# Substitutions in a minibinder against RPC8

The target was DNA-directed RNA polymerase III subunit RPC8 from Bos taurus.

Target sequence: MFVLVEMVDTVRIPPWQFERKLNDSIDEELNKKLANKVMYNVGLCICLFDITKLEDAYVFPGDGASHTKVHFRYVVFHPFLDEILIGKIKGCSPEGVHVSLGFFDDILIPPESLQQPAKFDEAEQVWVWEYETEEGAHDLYMDIGEEVRFRVVDESFVDTSPTGPSSAEAASSSEELPKKEAPYTLMGSISEPGLGLLSWWTSS

Starting binder sequence: GIRARIYGEDLGEEEMLKIKEEMYEVIKERVEKYKDSFLKASAKFYERMLEILKEEIEEIKRRRQ

Predicted starting complex, target first:
């Protein structure tokens, strides 16, 4: 789920920070740039882990700021494909079941990846597993707040530059409200035995 | 631009365990730093990450016997 990512970046330290310890200034500037932001094809950046190398600083004459090439490791949320995760149901829609990890909310379990047979209850806005036993049929509801165990089956990174050509084109089609695409999304599956709501299996 | 590469793709379980334990301590320090600040909502998110990391660490220890 969490990985270390080796990174190299040139960090600009403004002149009013020169009296501070260099590592503290670098930590602050890196976290301003990266923390809680999605890096394309890398994942959700969490926090600085450590600094592995500081190259020589250079003060650019016209700028007055210090520029240092920094080699560092960053804690990143990037689950592996087929990894089993536990989250909470955030809601249901016709597109499927929406799941949250608290710090990451862009997780969808599509209808075809639910336990089958599955039915969307339009009145209650909830997915239902129509489970049969020898004693009869049962309807198992996927309620908000329930813990769900799922397999990560796909991920998607999207360039979300708000003023990008695709964003501008979507906005120009104003009758179709522009869809805000999340920069990093996961697709989950619960169709296998033992996956789905934790409450489904807790009779053990 | 930033250049990025996943660290330790070929590390053994022992090295991965130590890295996850170090991640736990780094994130725990940030929880303590921010729990009483304007970032207390972020501290709650870090606490969830600590729970997940702790479970991963215990899982690796169980597999190592």
């Amino acid at each position: 789920m969490f990985v270390l990512v080796e990174m190299v970046d040139t960090v600009r330290i403004p002149p009013w920070q020169f009296e501070r310890k260099l590592n503290d200034s670098i930590d602050e500037e890196l976290n301003k740039k990266l923390a809680n932001k999605v890096m394309y094809n890398v994942g959700l950046c969490i926090c600085l882990f450590d600094i592995t190398k500081l190259e020589d600083a250079y003060v650019f004459p016209g700028d007055g700021a210090s520029h240092t090439k920094v080699h560092f490791r960053y804690v990143v949320f990037h689950p592996f494909l087929d990894e089993i995760l536990i989250g909470k149901i955030k809601g249901c829609s016709p597109e499927g079941v929406h799941v949250s990890l608290g710090f990451f909310d862009d997780i969808l379990i599509p209808p075809e990846s639910l336990q089958q047979p599955a039915k969307f209850d339009e009145a209650e806005q909830v997915w239902v597993w129509e489970y049969e036993t020898e004693e009869g049929a049962h309807d198992l509801y996927m309620d908000i707040g329930e813990e769900v165990r799922f397999r990560v089956v796909d991920e998607s990174f999207v360039d979300t530059s708000p003023t990008g050509p695709s964003s501008a084109e979507a906005a120009s089609s104003s009758e179709e409200l522009p869809k805000k695409e999340a920069p990093y999304t996961l697709m989950g599956s619960i169709s296998e035995p033992g996956l789905g709501l934790l409450s489904w299996w807790t009779s053990s | 631009g930033i250049r990025a590469r996943i660290y330790g793709e070929d590390l053994g379980e022992e090295e991965m365990l130590k890295i996850k334990e170090e991640m736990y301590e780094v994130i725990k320090e940030r929880v303590e730093k921010y729990k009483d600040s304007f970032l207390k909502a972020s501290a709650k998110f870090y606490e969830r990450m600590l729970e997940i990391l702790k479970e991963e660490i215990e899982e690796i220890k169980r597999r190592r016997q």

All structures and effects reported here were predicted by a structural model and have not been verified by measurement.

## Helix 2 and the paired strand

In step 1, the binder substitution I52H slightly improved predicted binding. Isoleucine had rested against target M1, F2 and F103. Histidine lay against M1, L101 and F103 and formed a hydrogen bond to the L101 backbone, suggesting that this largely nonpolar site suited a ring with a polar atom. The variant became the template, the best design so far and the basis for further substitution.

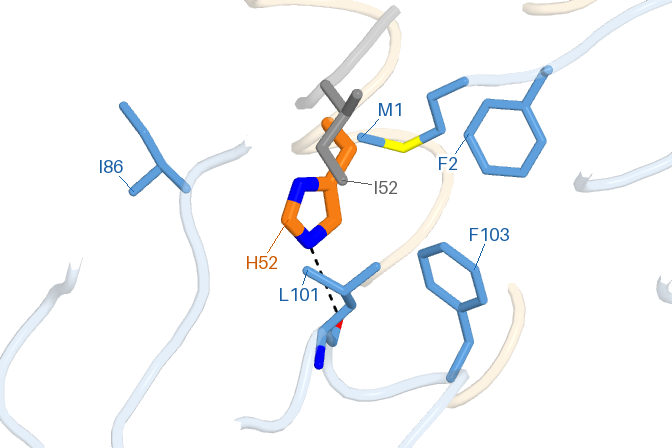
Binder substitution I52H, with the old side chain in gray, the new one in orange, and target M1, F2, I86, L101 and F103 in blue. Dashes in these pictures mark polar contacts in a single prediction; the discussion ignores those that don't recur across predictions.

Step 2, R5N in the binder's strand, left predicted binding essentially unchanged, and the template was kept. Arginine and asparagine both paired with target E6 through a backbone hydrogen bond, an interaction that generally depends little on the side chain.

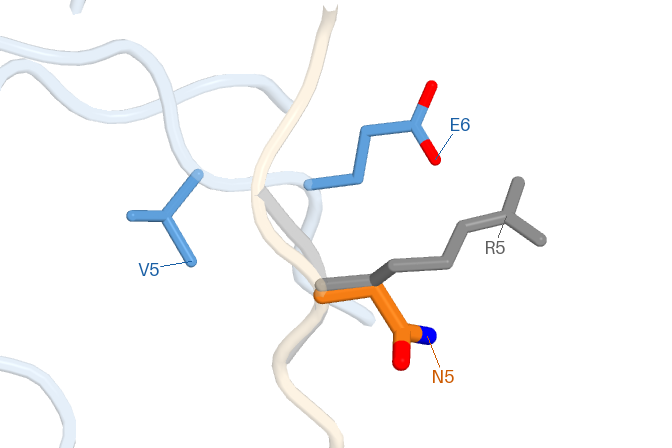
Binder substitution R5N beside target V5 and E6.

## Helix 1

In step 3, M23Y was computed to be strongly unfavorable and was discarded. The binder's methionine had sat among target F2, V3, L4, F49 and V75. Tyrosine added a hydrogen bond to the F2 backbone but lost V3 and L4. Although binder I27 gained contacts, binder I19 separated from target L4 and binder Y7 stopped packing against target R73. The large, rigid ring probably disturbed the seating of the helix.

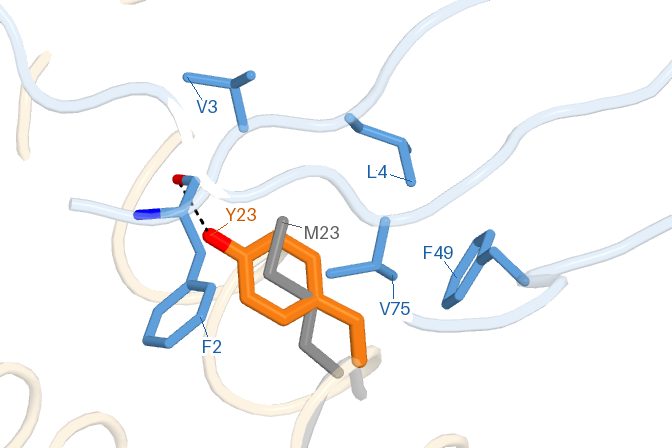
Binder substitution M23Y among target F2, V3, L4, F49 and V75.

With M23F in step 4, predicted binding was reduced, so methionine stayed. Phenylalanine touched the same target residues as methionine, but binder I19 and Y7 lost the same packing as in step 3, and binder K20 lost its hydrogen bond to the target F2 backbone. Both aromatic variants thus pointed to a hydrophobic site better filled by a slender, flexible chain, with the tyrosine hydroxyl perhaps adding a further cost.

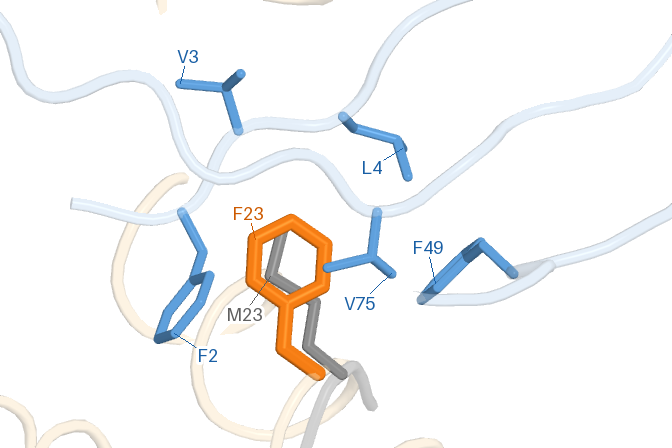
Binder substitution M23F among target F2, V3, L4, F49 and V75.

K33M, in step 5, was computed to be slightly favorable and entered the template. Neither lysine nor methionine made a persistent contact with the target, so the contacts did not explain the gain.

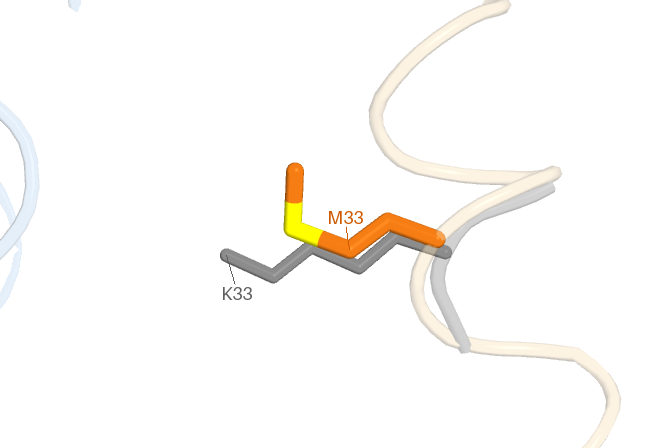
Binder substitution K33M, with no target residue near enough to be drawn.

## Helix 2 near target F103, and the strand

Step 6 introduced M49I, which improved predicted binding slightly and was carried forward. Both side chains lay against target F2, I46 and F103. Around them, binder I27 and Y46 now reached target C47, and binder H52 reached target F2. The shorter, branched isoleucine may have let its neighbors settle closer to the target.

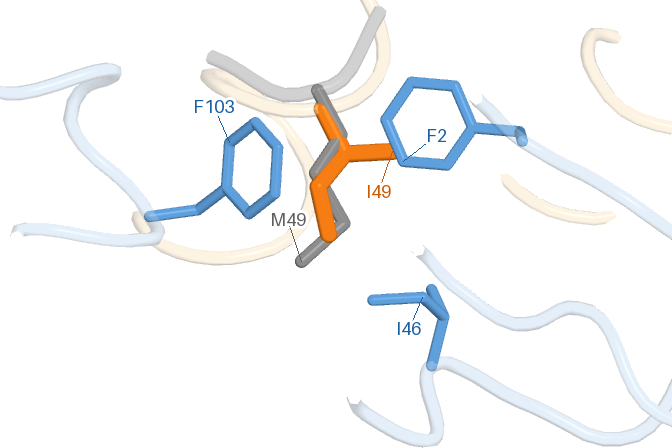
Binder substitution M49I facing target F2, I46 and F103.

In step 7, H52L reduced predicted binding and was not adopted. Leucine still touched target M1 and F103, but it gave up histidine's contacts with F2 and L101, including the hydrogen bond to the L101 backbone. As in step 1, a purely aliphatic side chain seemed to leave a polar opportunity unused.

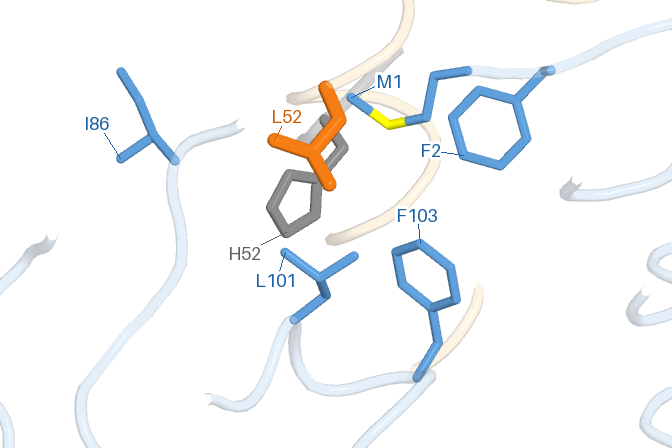
Binder substitution H52L with target M1, F2, I86, L101 and F103.

Step 8 combined I6P+S42E+F45I and was computed to be favorable, so all three joined the template. Binder position 6, in the strand, only grazed the target before and after, and position 42 had no lasting contact in this comparison. At position 45, phenylalanine had touched target N36, I46 and F103, whereas isoleucine kept only F103. These contacts did not account for the improvement, and no single substitution could be credited.

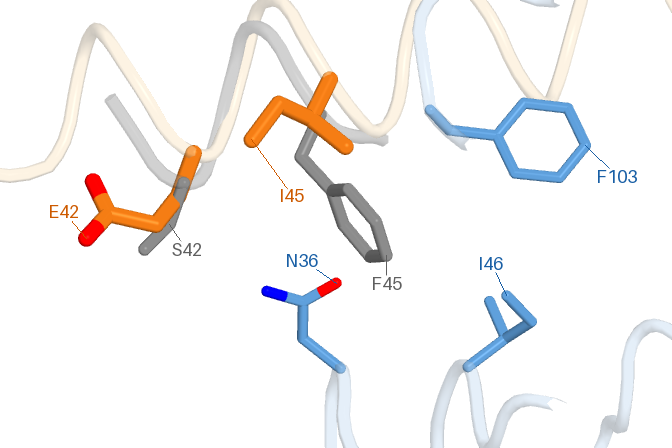
Binder substitutions S42E+F45I near target N36, I46 and F103.

H52W, in step 9, was computed to be unfavorable, and histidine was retained. Tryptophan preserved histidine's contacts, including the hydrogen bond to target L101, and also reached target I86. However, packing was lost between binder I45 and target F103, and between binder E56 and target M1. The hydrogen bond was apparently not sufficient, and the larger ring may have displaced the rest of the helix.

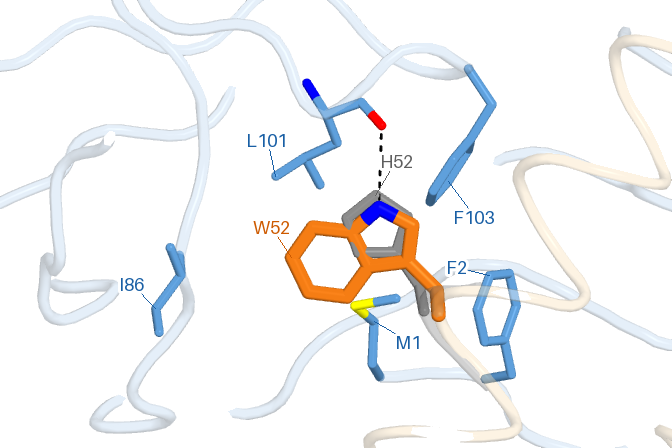
Binder substitution H52W with target M1, F2, I86, L101 and F103.

## The helices near target C47 and N36

In step 10, R30F improved predicted binding and was incorporated. Arginine had formed a salt bridge with target D27 and a hydrogen bond to the target L48 backbone while touching C47. Phenylalanine gave up both polar interactions and lay against target N31 and C47. Binder Y34 now hydrogen-bonded to target D27 and the E28 backbone, and binder I27 reached target I46, although binder Y46 left C47. The ring plausibly suited the surface around C47, while Y34 supplied D27 with a replacement partner.

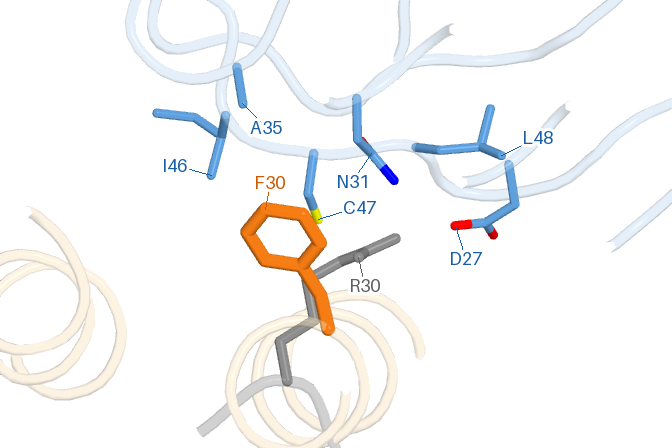
Binder substitution R30F surrounded by target D27, N31, A35, I46, C47 and L48.

After I27L in step 11, predicted binding was about the same, and the template stood. Isoleucine had touched target I46 and C47, and leucine kept only C47. Gains elsewhere, including a hydrogen bond from binder Y46 to the target N36 backbone, may have offset the loss.

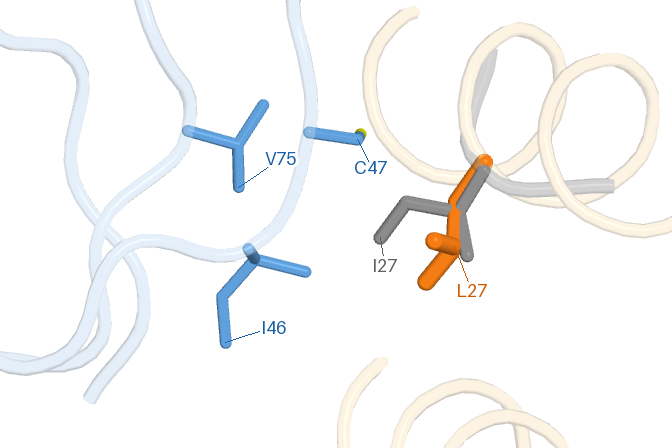
Binder substitution I27L next to target I46, C47 and V75.

Step 12, I45K, was computed to be neutral and was not carried forward. Lysine leaned on target F103 as isoleucine had, presumably through the nonpolar stem of its side chain. Binder E42 and Y46 gained hydrogen bonds to target N36, while binder H52 lost contact with target F2.

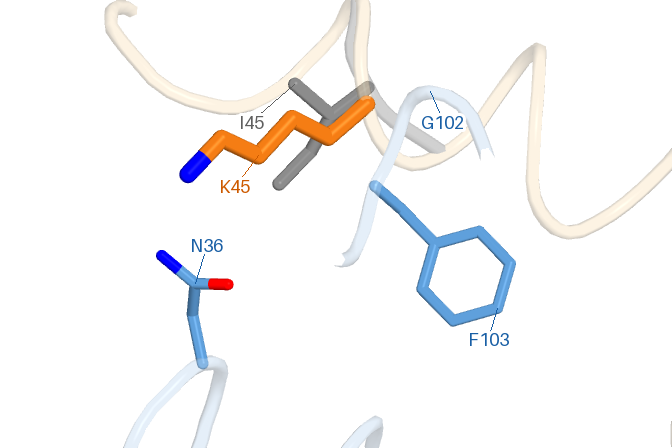
Binder substitution I45K near target N36, G102 and F103.

## The strand and its adjoining loop

In step 13, Y7L reduced predicted binding, and tyrosine was kept. Leucine maintained the backbone hydrogen bond to target L4 and the packing against L4 and E6, but lost both the packing and the hydrogen bond with target R73. Engaging that arginine probably required the reach and polar tip that tyrosine offered.

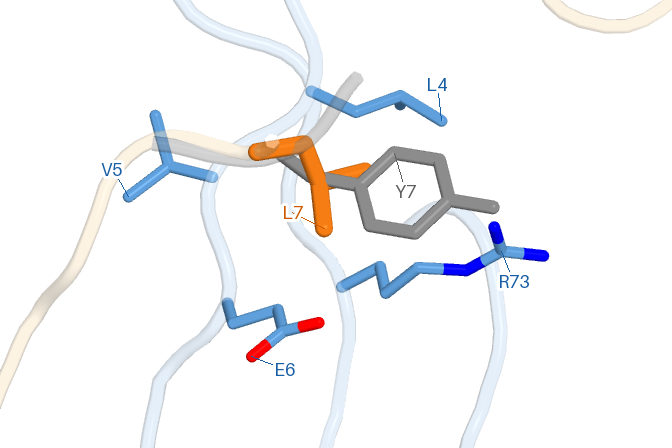
Binder substitution Y7L alongside target L4, V5, E6 and R73.

Step 14 applied R5N to the current template, where it was computed to be unfavorable and was set aside. Backbone pairing with target E6 again survived. In this template, however, the arginine also packed against E6 and formed a salt bridge with it, and asparagine did neither. Those interactions had been absent from the step 2 template, which likely explained why one substitution gave different outcomes.

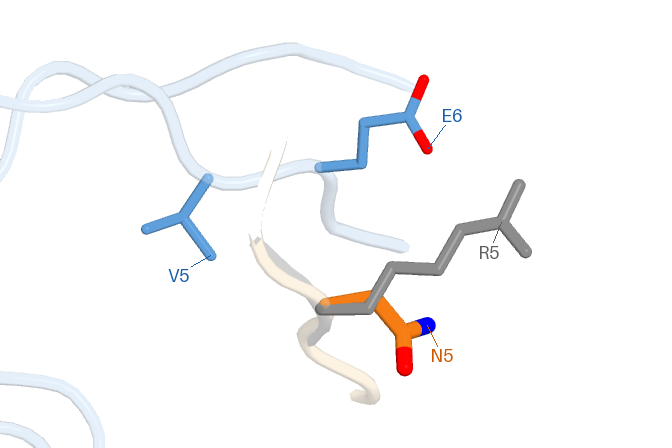
Binder substitution R5N opposite target V5 and E6.

## Helix 2 and the preceding loop

With L39N+I49V+E56F in step 15, predicted binding was greatly reduced, and none of the three was kept. Binder position 39 lost its glancing contact with target N36, while V49 touched the same target residues as I49. F56 lost the glutamate's hydrogen bond to the target M1 backbone, although it also removed a negative charge near target E83. Elsewhere, the salt bridge from binder R5 to target E6 and the hydrogen bond from binder Y34 to target D27 disappeared. These polar losses may have contributed, but the effect could not be assigned to any one substitution.

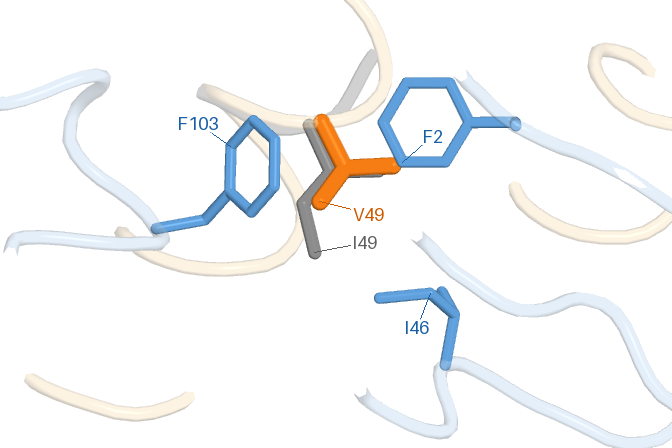
Binder substitution I49V facing target F2, I46 and F103.

## The whole interface

The best design was the template established in step 10, carrying I6P+R30F+K33M+S42E+F45I+M49I+I52H. Its predicted binding was greatly improved over the start, and its interface was modelled with confidence.

Final binder sequence: GIRARPYGEDLGEEEMLKIKEEMYEVIKEFVEMYKDSFLKAEAKIYERILEHLKEEIEEIKRRRQ

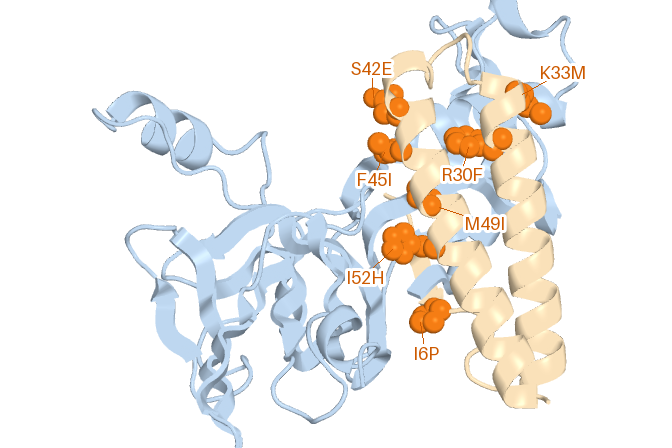
The final complex, with the target in pale blue, the binder in pale orange, and side chains that differ from the start as orange spheres.

The favored design paired its backbone at R3, R5 and Y7 with target V8, E6 and L4, while binder I2 rested on a patch that included target M7, L34 and M39. Along this edge, the predictions favored side chains able to reach charged partners: arginine at binder position 5 for target E6, and tyrosine at 7 for target R73.

On the binder's helices, the predictions favored flexible methionine at 23 among target F2, L4, F49 and V75, phenylalanine at 30 against target N31 and C47, and, slightly, isoleucine at 49 against target F2, I46 and F103. At binder position 52 they preferred histidine, a modest ring able to hydrogen-bond to the target L101 backbone. Binder positions 27 and 45 tolerated the leucine and lysine tried there, respectively. The predictions disfavored aromatic rings at 23, aliphatic or oversized side chains at 52, shorter residues that gave up polar contacts at 5 and 7, and the combination L39N+I49V+E56F.